The target is a limonene-1,2-epoxide hydrolase domain-containing protein from Actinomycetota, and the sequence shown may be just one domain of it. The binder is a nanobody of 121 residues. Both the structures and the binding effects described here come out of a prediction model, not a laboratory test.

Target sequence: MDEQLVAENAAVVRRVCEAWAVMDRDEFHRLFDPDVDYRNIPIEGDRHLGPDAVHDILYRFAQAWDVTLRVDHLVADERSVLTERTERFVHRAGQRDSFELPVMGAFELQDGRITRWRDYFERSHLRLR

Starting nanobody: QVQLQESGGGLVQAGGSLRLSCAASRSLDDIDEINWYRQPPGMQRELVATINFLGLTDYADSVKGRFTISRDRARNTVYLQMNSLKPEDTGVYYCNAERYSLSRKKLYSYWGQGTQVTVSS

Here is the predicted structure of the unmutated complex.
Amino acid sequence: MDEQLVAENAAVVRRVCEAWAVMDRDEFHRLFDPDVDYRNIPIEGDRHLGPDAVHDILYRFAQAWDVTLRVDHLVADERSVLTERTERFVHRAGQRDSFELPVMGAFELQDGRITRWRDYFERSHLRLR
Amino acid sequence: QVQLQESGGGLVQAGGSLRLSCAASRSLDDIDEINWYRQPPGMQRELVATINFLGLTDYADSVKGRFTISRDRARNTVYLQMNSLKPEDTGVYYCNAERYSLSRKKLYSYWGQGTQVTVSS
């Protein structure tokens, strides 16, 4: 096992999870493969293809909600990173209750770039309001 | 800057069905939530159903299992299918769209004019 490659994969995923809100679009293009496939699995039909689509959906969440992510556990190998995360949503206008969403994420990487990202969570815990 | 127009209201017998439509003047892709509210006679307006930008839905307890909110993105239209209607469902139904602008730190809320629904015994 190439321990430096494993550490680099873990660092890419941790950067995205913890710092996406300060990453510009060029950094999204550096960290995500041009053909990246991101899905929120509990949401039927949800699919975001390419780094721009990934950027756009993350920032779409951030429009109405201040979203912070804590990586609770992370396991990596030469091709994959698995995360257990706690995501906290605070409504910026104060008109909706704050909530936390436990999320399991599965990431695949190639050449230091994320090629696939799938998030798993309990759908009823993702508050609409 | 978003105009909403409800239609499909009317008079219906208890146990009947109606489908309300909310047509938007432009794409709703930047809208965070689209809601149906109703105002029963002499009462305050109350939330009935919501659909967010992810397509996730939620309903007031009083209408769960009877009402369904849905969206046609190509037609910029949101629907409320109302089945098994009861006299207590009588009221003016309003479509509402909400968008938060991070750059302006402001919640934008747009309302339609309303459509009357009357459920007779």

The site on the target mixes greasy residues with positive charge. I57, R60 and F61 sit on a helix, while loops supply I43, Q63, A64, R92, A93, R96 and R123, and the chain's tail adds L126, L128 and R129. In the starting model, the nanobody's CDR1 places D32 against R60 and E33 against R96, pairing acids with arginines. CDR2 lays F53, L54 and L56 over the greasy parts, and CDR3 brings Y100 and L102 to the stretch around Q63 and R92. This design is the first baseline. Each mutant below is compared with the baseline of its moment, and replaces it only if predicted to bind better.

Consider Y100F. Does it raise, lower or preserve predicted binding to the target? Y100 is in CDR3, where its ring lies against the target's Q63, A64, R92 and A93. The mutation removes only the hydroxyl. The prediction is that it lowers binding, so the baseline stays. F100 still touches Q63 and A64 but no longer R92 or A93, while D58 of the binder picks up a hydrogen bond to the backbone of L128. The likely reason is that the tyrosine's polar edge suits this partly polar, partly charged surface better than a bare ring does.

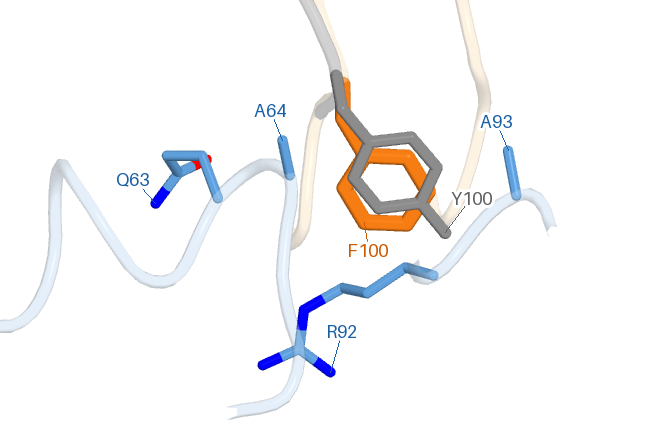
Close-up of Y100F, with the old side chain in gray, the new one in orange and the target's Q63, A64, R92 and A93 in blue. The close-ups each come from a single predicted structure, whose polar contacts are dashed; only those that persist from model to model count as bonds in the text.

Is L102E likely to make the binder stickier toward the target? L102, also in CDR3, packs on Q63 and R92, and its backbone hydrogen-bonds to Q63. No, it is predicted to be less sticky, and the baseline stays. The model finds no placement it trusts for the mutant, so there are no new contacts to read. An acid near R92 might sound attractive, but it also swaps a greasy side chain for a charged one, which probably costs more than the arginine repays.

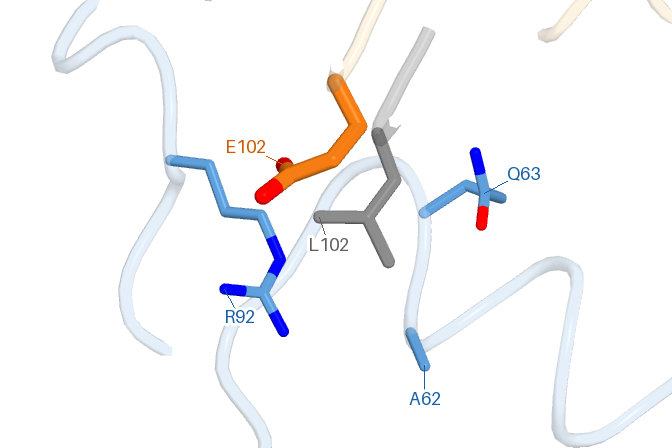
Close-up of L102E, with the target's A62, Q63 and R92.

Does I31V+L102I tend to improve or spoil predicted binding? I31 is in CDR1 and holds R60 through a backbone hydrogen bond; L102 has the Q63 and R92 contacts just described. The pair tends to spoil it, by the model's reckoning, and the baseline is kept. V31 keeps its backbone bond to R60. I102 still packs on Q63, but loses both the backbone bond there and the touch on R92. Small contacts made by T50, L56 and Y100 go too. The losses at 102 suggest that leucine's shape matters there, although the two mutations were not separated.

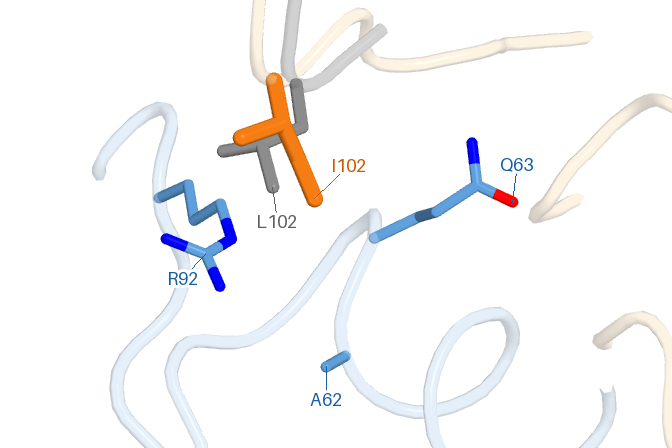
Close-up of L102I, with the target's A62, Q63 and R92.

Assuming the D30W+L102Y mutant were built, would it be expected to beat the baseline at binding the target? D30, in CDR1, only grazes R60, while L102 is the same CDR3 leucine as before. Probably not; it is predicted to fall far short, and the baseline stands. The modelled complex is too uncertain to show what W30 or Y102 would touch. Both newcomers are much bulkier than what they replace, so crowding is a fair guess, but the result can't be pinned on either one.

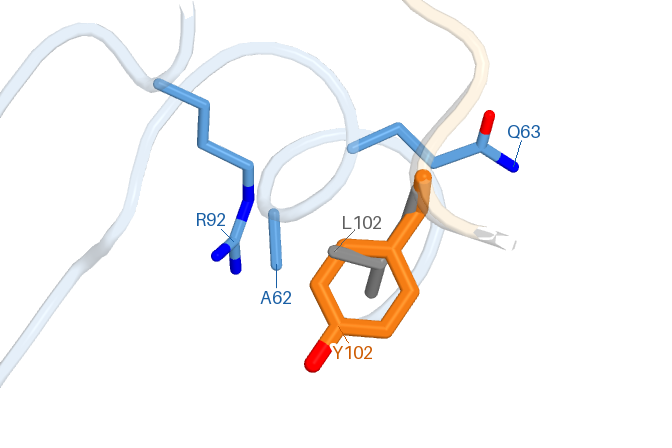
Close-up of L102Y, with the target's A62, Q63 and R92.

Consider F53K+L54I. Does it raise, lower or preserve predicted binding? These neighbors sit in CDR2. F53 packs on I57, R60 and F61, and L54 on I43 and F61. The mutant lowers predicted binding by a wide margin, and the baseline remains. No reliable pose comes back, so the new contacts are unknown. Lysine gives up the aromatic ring and brings a positive charge close to R60, which is a likely source of trouble, though the part played by L54I is not isolated.

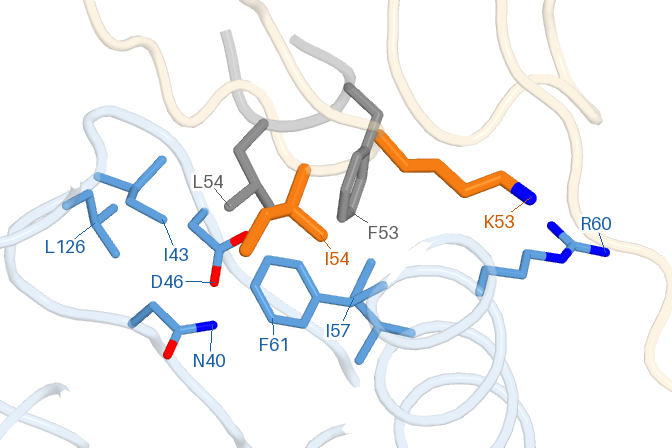
Close-up of F53K and L54I, with the target's N40, I43, D46, I57, R60, F61 and L126.

Is Y100P likely to make the binder stickier toward the target? The tyrosine is back at Q63, A64, R92 and A93, and this time the whole ring would go. No, the model expects it to be much less sticky, and the baseline is unchanged. It cannot place the mutant with any confidence. Proline has neither the ring nor the hydroxyl, so it probably leaves this surface largely uncovered. Y100F, which kept the ring, was predicted to lose less.

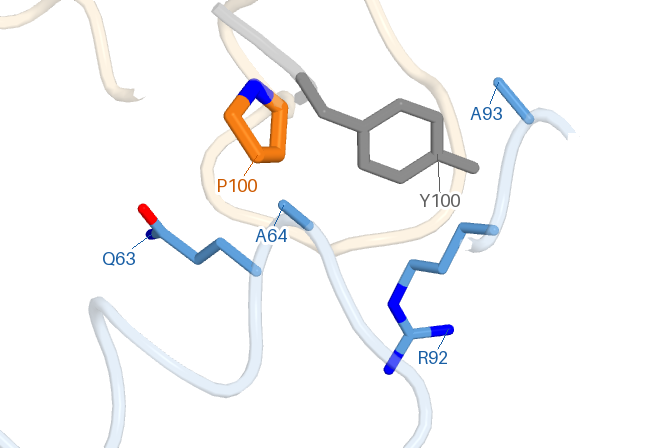
Close-up of Y100P, with the target's Q63, A64, R92 and A93.

Would L56Y tend to improve or spoil predicted binding? L56 is a CDR2 leucine surrounded by the target's I43, R123, L126 and L128. The mutation tends to spoil it badly, according to the prediction, and the baseline holds. The mutant's pose is not dependable enough to say where Y56 goes. Tyrosine is larger than leucine and carries a polar hydroxyl, so it may simply not fit among these mostly greasy neighbors.

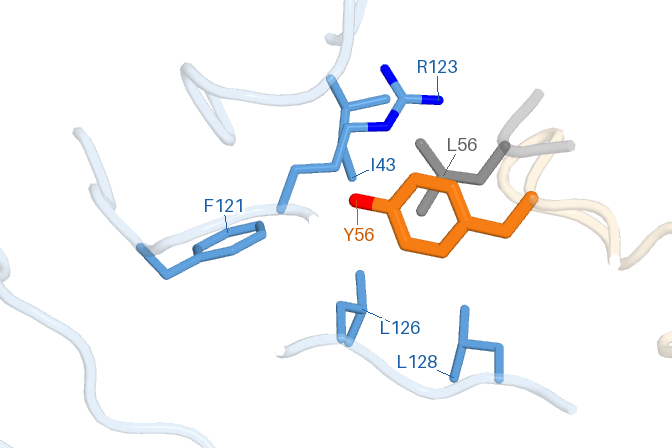
Close-up of L56Y, with the target's I43, F121, R123, L126 and L128.

Assuming the D58S mutant were built, would it be predicted to beat the baseline? D58, near the end of CDR2, packs on L128. Most likely, yes, and D58S becomes the new baseline. S58 itself does little, just brushing R129. Around it, E33 now reaches R129 and F53 reaches L128, while N52 and L56 let go of L128. A plausible reading is that a small neutral side chain sits more comfortably beside greasy L128 than a charged one.

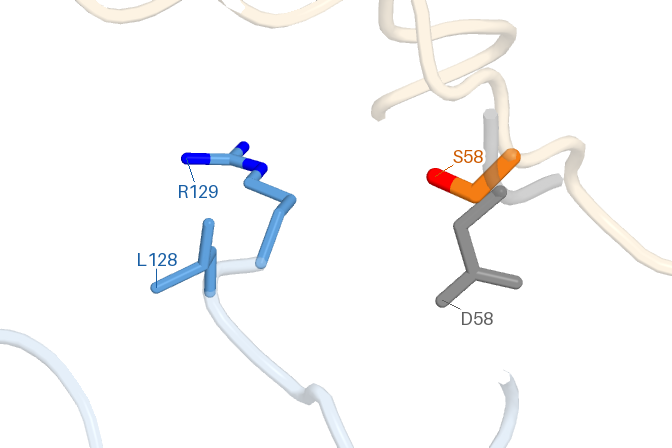
Close-up of D58S, with the target's L128 and R129.

Consider S101D+S103P. Does it raise, lower or preserve predicted binding? Both serines are in CDR3, and neither has a steady contact with the target. The mutant lowers predicted binding sharply, so the D58S baseline stays. D101 only skims Q63, and P103 touches nothing lasting. Elsewhere, D32 gains A64, but E33 loses its packing and salt bridge with R129, and Y37 loses a hydrogen bond to the same arginine. The contacts made by the two new residues don't explain so large a drop. Proline may be stiffening the loop, but that is only a guess.

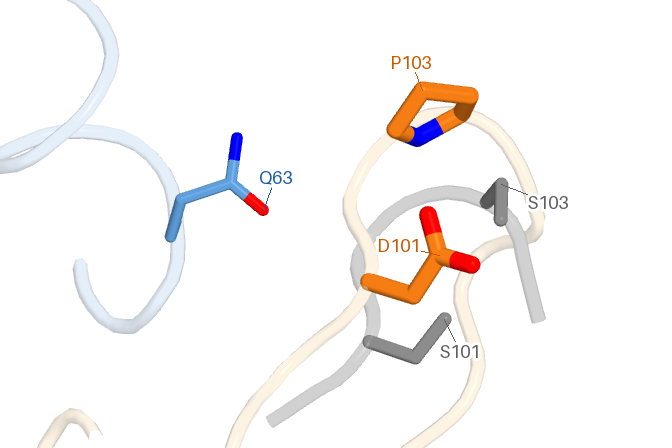
Close-up of S101D and S103P, with the target's Q63.

Is T50D+L56F likely to make the binder stickier toward the target? Both positions are in CDR2. In the current baseline T50 packs on R129 and hydrogen-bonds to it, and L56 packs on R123. No, the mutant is predicted to be far less sticky, and the baseline is kept. Its pose is too doubtful to yield contacts. An acid facing R129 looks reasonable on charge alone, so the contacts leave the result unexplained, and nothing shows which mutation does the harm.

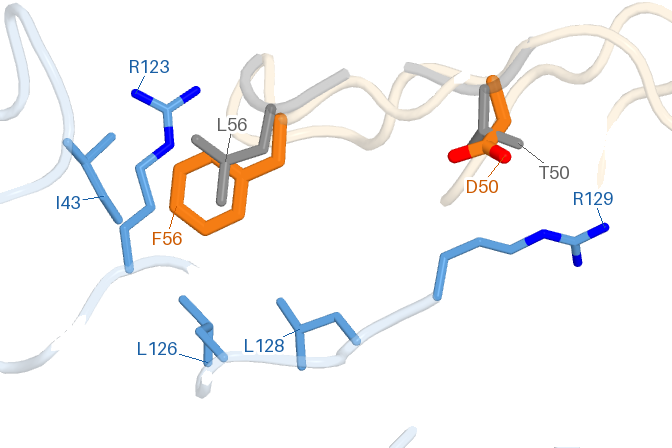
Close-up of T50D and L56F laid onto the earlier design's pose, with the target's I43, R123, L126, L128 and R129.

Does I31L tend to improve or spoil predicted binding? This is the CDR1 residue whose backbone bonds to R60. It seems to do neither: the model rates the two about even, and the baseline keeps I31. L31 makes the same backbone hydrogen bond. That fits, since the contact doesn't depend on the side chain, and leucine and isoleucine are equally greasy and the same size.

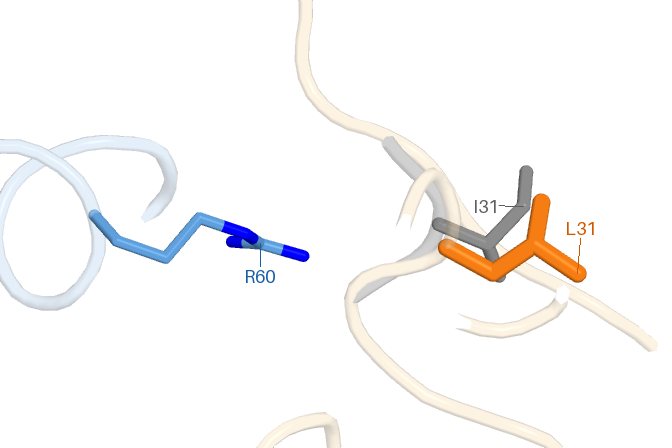
Close-up of I31L, with the target's R60.

Assuming the N35D+L107V mutant were built, would it be expected to beat the baseline? N35, at the end of CDR1, scarcely meets R129, while L107, late in CDR3, packs on A93. Probably not; it is predicted to fall well short, and the baseline remains. Again the model offers no pose worth reading. Valine is shorter than leucine and may cover A93 less well, but N35D changed at the same time, so the cause stays open.

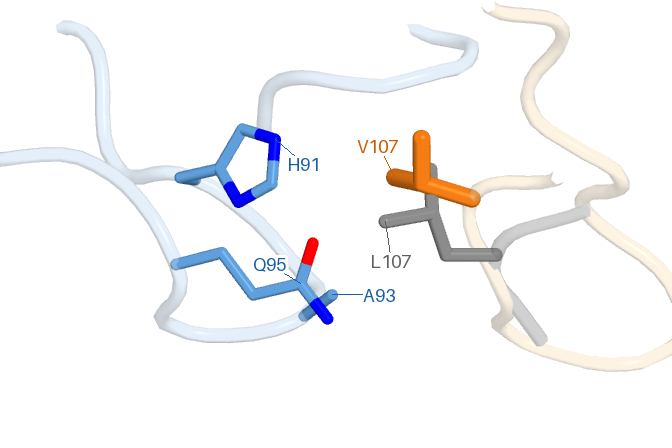
Close-up of L107V, with the target's H91, A93 and Q95.

Consider T50N+L56V. Does it raise, lower or preserve predicted binding? T50 is still the residue bonded to R129, and L56 the one against R123. The mutant lowers predicted binding heavily, and the baseline stands. The complex isn't modelled with enough certainty to list new contacts. Valine is smaller than leucine, as tyrosine and phenylalanine are larger, so position 56 may be particular about size. T50N muddies that reading.

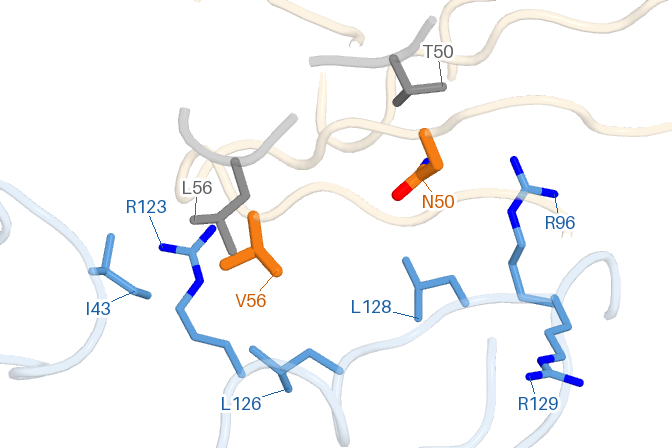
Close-up of T50N and L56V, with the target's I43, R96, R123, L126, L128 and R129.

Is L54D likely to make the binder stickier toward the target? L54 packs on I43 and F61 from CDR2. No, it is predicted to be much less sticky, and the baseline is unchanged. The modelled pose shifts. D54 still touches F61 but loses I43, and ends up near the target's D46. D61 of the binder gains a salt bridge with R127, while E33, Y37 and T50 all lose contacts with R129. Two negative charges close together, D54 and D46, are the likeliest problem.

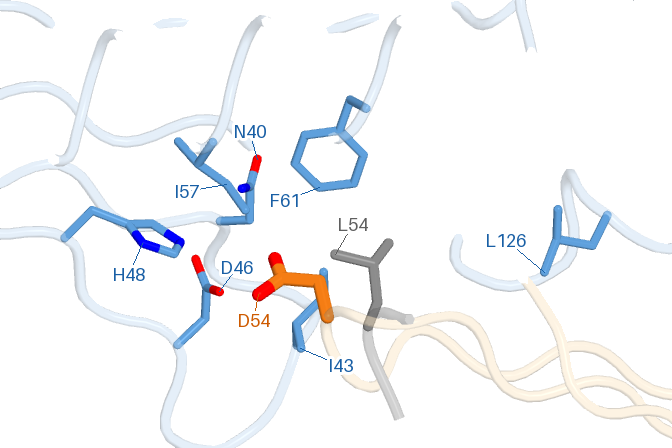
Close-up of L54D, with the target's N40, I43, D46, H48, I57, F61 and L126.

Does N52L+L54F tend to improve or spoil predicted binding? N52, in CDR2, barely reaches L128, and L54 is again the residue on I43 and F61. The pair tends to improve it, the model predicts, and becomes the new baseline. The pose shifts: L52 now packs on W65, F99 and L126, and F54 on F61 and F89. D32 gains A64, T50 gains L128 and F53 gains I57, while E33 and Y37 give up R129. Trading a polar side chain for a greasy one at 52 probably suits those greasy neighbors, but the gain belongs to the pair.

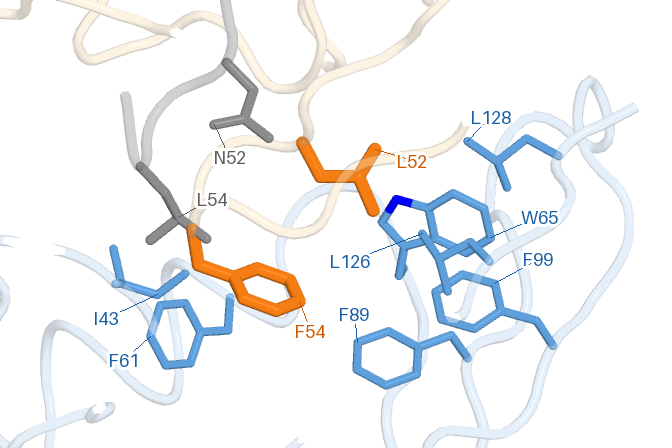
Close-up of N52L and L54F, with the target's I43, F61, W65, F89, F99, L126 and L128.

Assuming the F53N+T57G mutant were built, would it be predicted to beat the baseline? F53 packs on I57, R60 and F61, and T57, further along CDR2, shares a backbone-to-backbone hydrogen bond with R123. Probably not; it is expected to fall far short, and the baseline stays. No trustworthy pose emerges. Asparagine is polar and has no ring to set against I57 and F61, which probably hurts, as lysine may have done here earlier. The share owed to T57G is unknown.

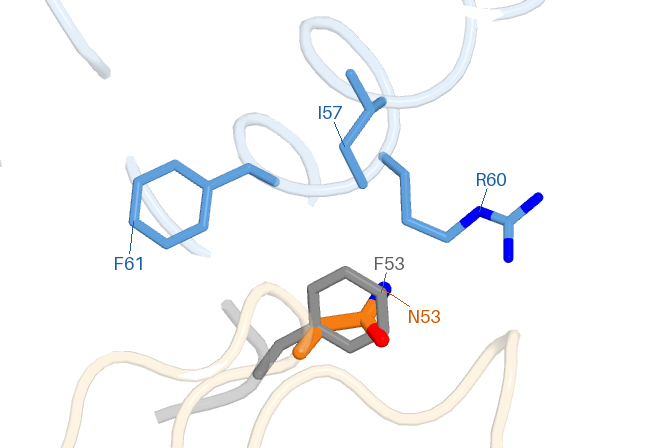
Close-up of F53N, with the target's I57, R60 and F61.

Consider I31L+F54L. Does it raise, lower or preserve predicted binding? I31 offers its backbone bond to R60, and F54 packs on F61 and F89. The mutant raises predicted binding and becomes the new baseline, with position 54 back to its original leucine. L31 keeps the backbone bond. L54 holds F61 but drops F89, and L56 lets go of L126. On contacts alone this looks like a small loss, so they don't explain the gain. I31L came out even by itself on an earlier baseline, which hints at F54L without proving it.

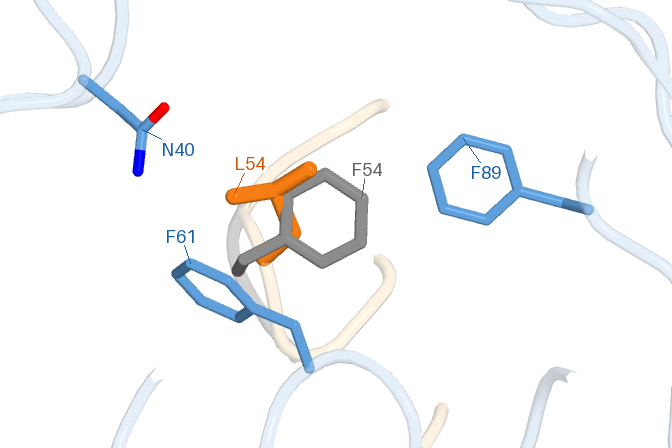
Close-up of F54L, with the target's N40, F61 and F89.

Is L54F+S58D likely to make the binder stickier toward the target? L54 packs on F61. S58 now packs on L126 and L128, and its side chain hydrogen-bonds to the backbone of both. No, it is predicted to be less sticky, and the baseline stays. F54 touches more, namely N40, F61 and F121, and L52 adds L128. D58 packs on R127 and L128 but bonds only to the backbone of L128. Charge returning beside the greasy tail may be the cost, in keeping with D58S, though the two mutations aren't separated.

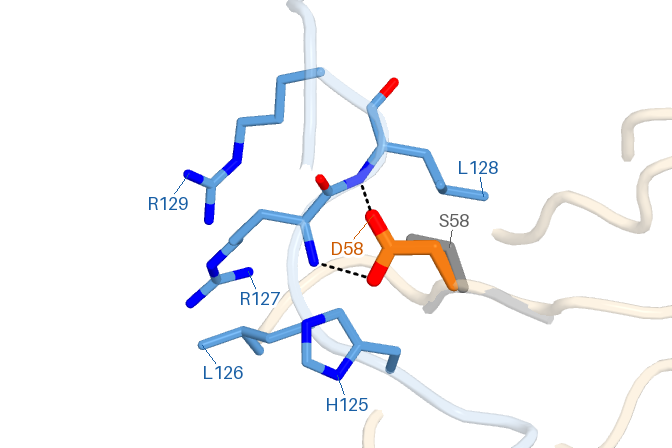
Close-up of S58D, with the target's H125, L126, R127, L128 and R129.

The overall best is therefore the I31L+F54L mutant. Compared with the starting nanobody it carries I31L, N52L and D58S, and it is predicted to bind far better, with a confidently modelled interface.

Final nanobody: QVQLQESGGGLVQAGGSLRLSCAASRSLDDLDEINWYRQPPGMQRELVATILFLGLTSYADSVKGRFTISRDRARNTVYLQMNSLKPEDTGVYYCNAERYSLSRKKLYSYWGQGTQVTVSS

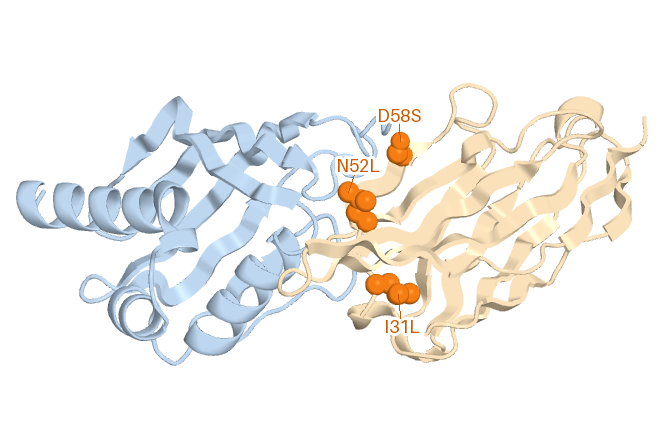
The whole final complex, with the target in pale blue, the binder in pale orange and the side chains that differ from the start as orange spheres.

What does this target want from a binder? The predictions favor a greasy CDR2 with an aromatic residue at 53, set against I57, R60 and F61; both mutants that put a polar or charged residue there fared far worse, though each carried a second mutation. They favor leucine at 56, where tyrosine alone, and phenylalanine or valine in pairs, all did much worse. Leucine at 52 looks valuable for reaching W65, F99 and L126, though it was only tried alongside L54F. At 54, leucine looks the safest choice: phenylalanine's record is mixed and always tied to a partner, while aspartate, close to D46, is one to avoid. At 58, a small neutral serine is favored over aspartate.

In CDR3, the predictions favor keeping the whole tyrosine at 100, both ring and hydroxyl, and leucine at 102, where glutamate did worse alone and isoleucine and tyrosine did worse in pairs. In CDR1, position 31 serves through its backbone, so leucine and isoleucine both seem acceptable. D32 and E33 answer the arginines R60 and R96 in the final model. They were never mutated, so their worth is inferred from charge alone. An acid is not automatically welcome near an arginine, however, as L102E shows.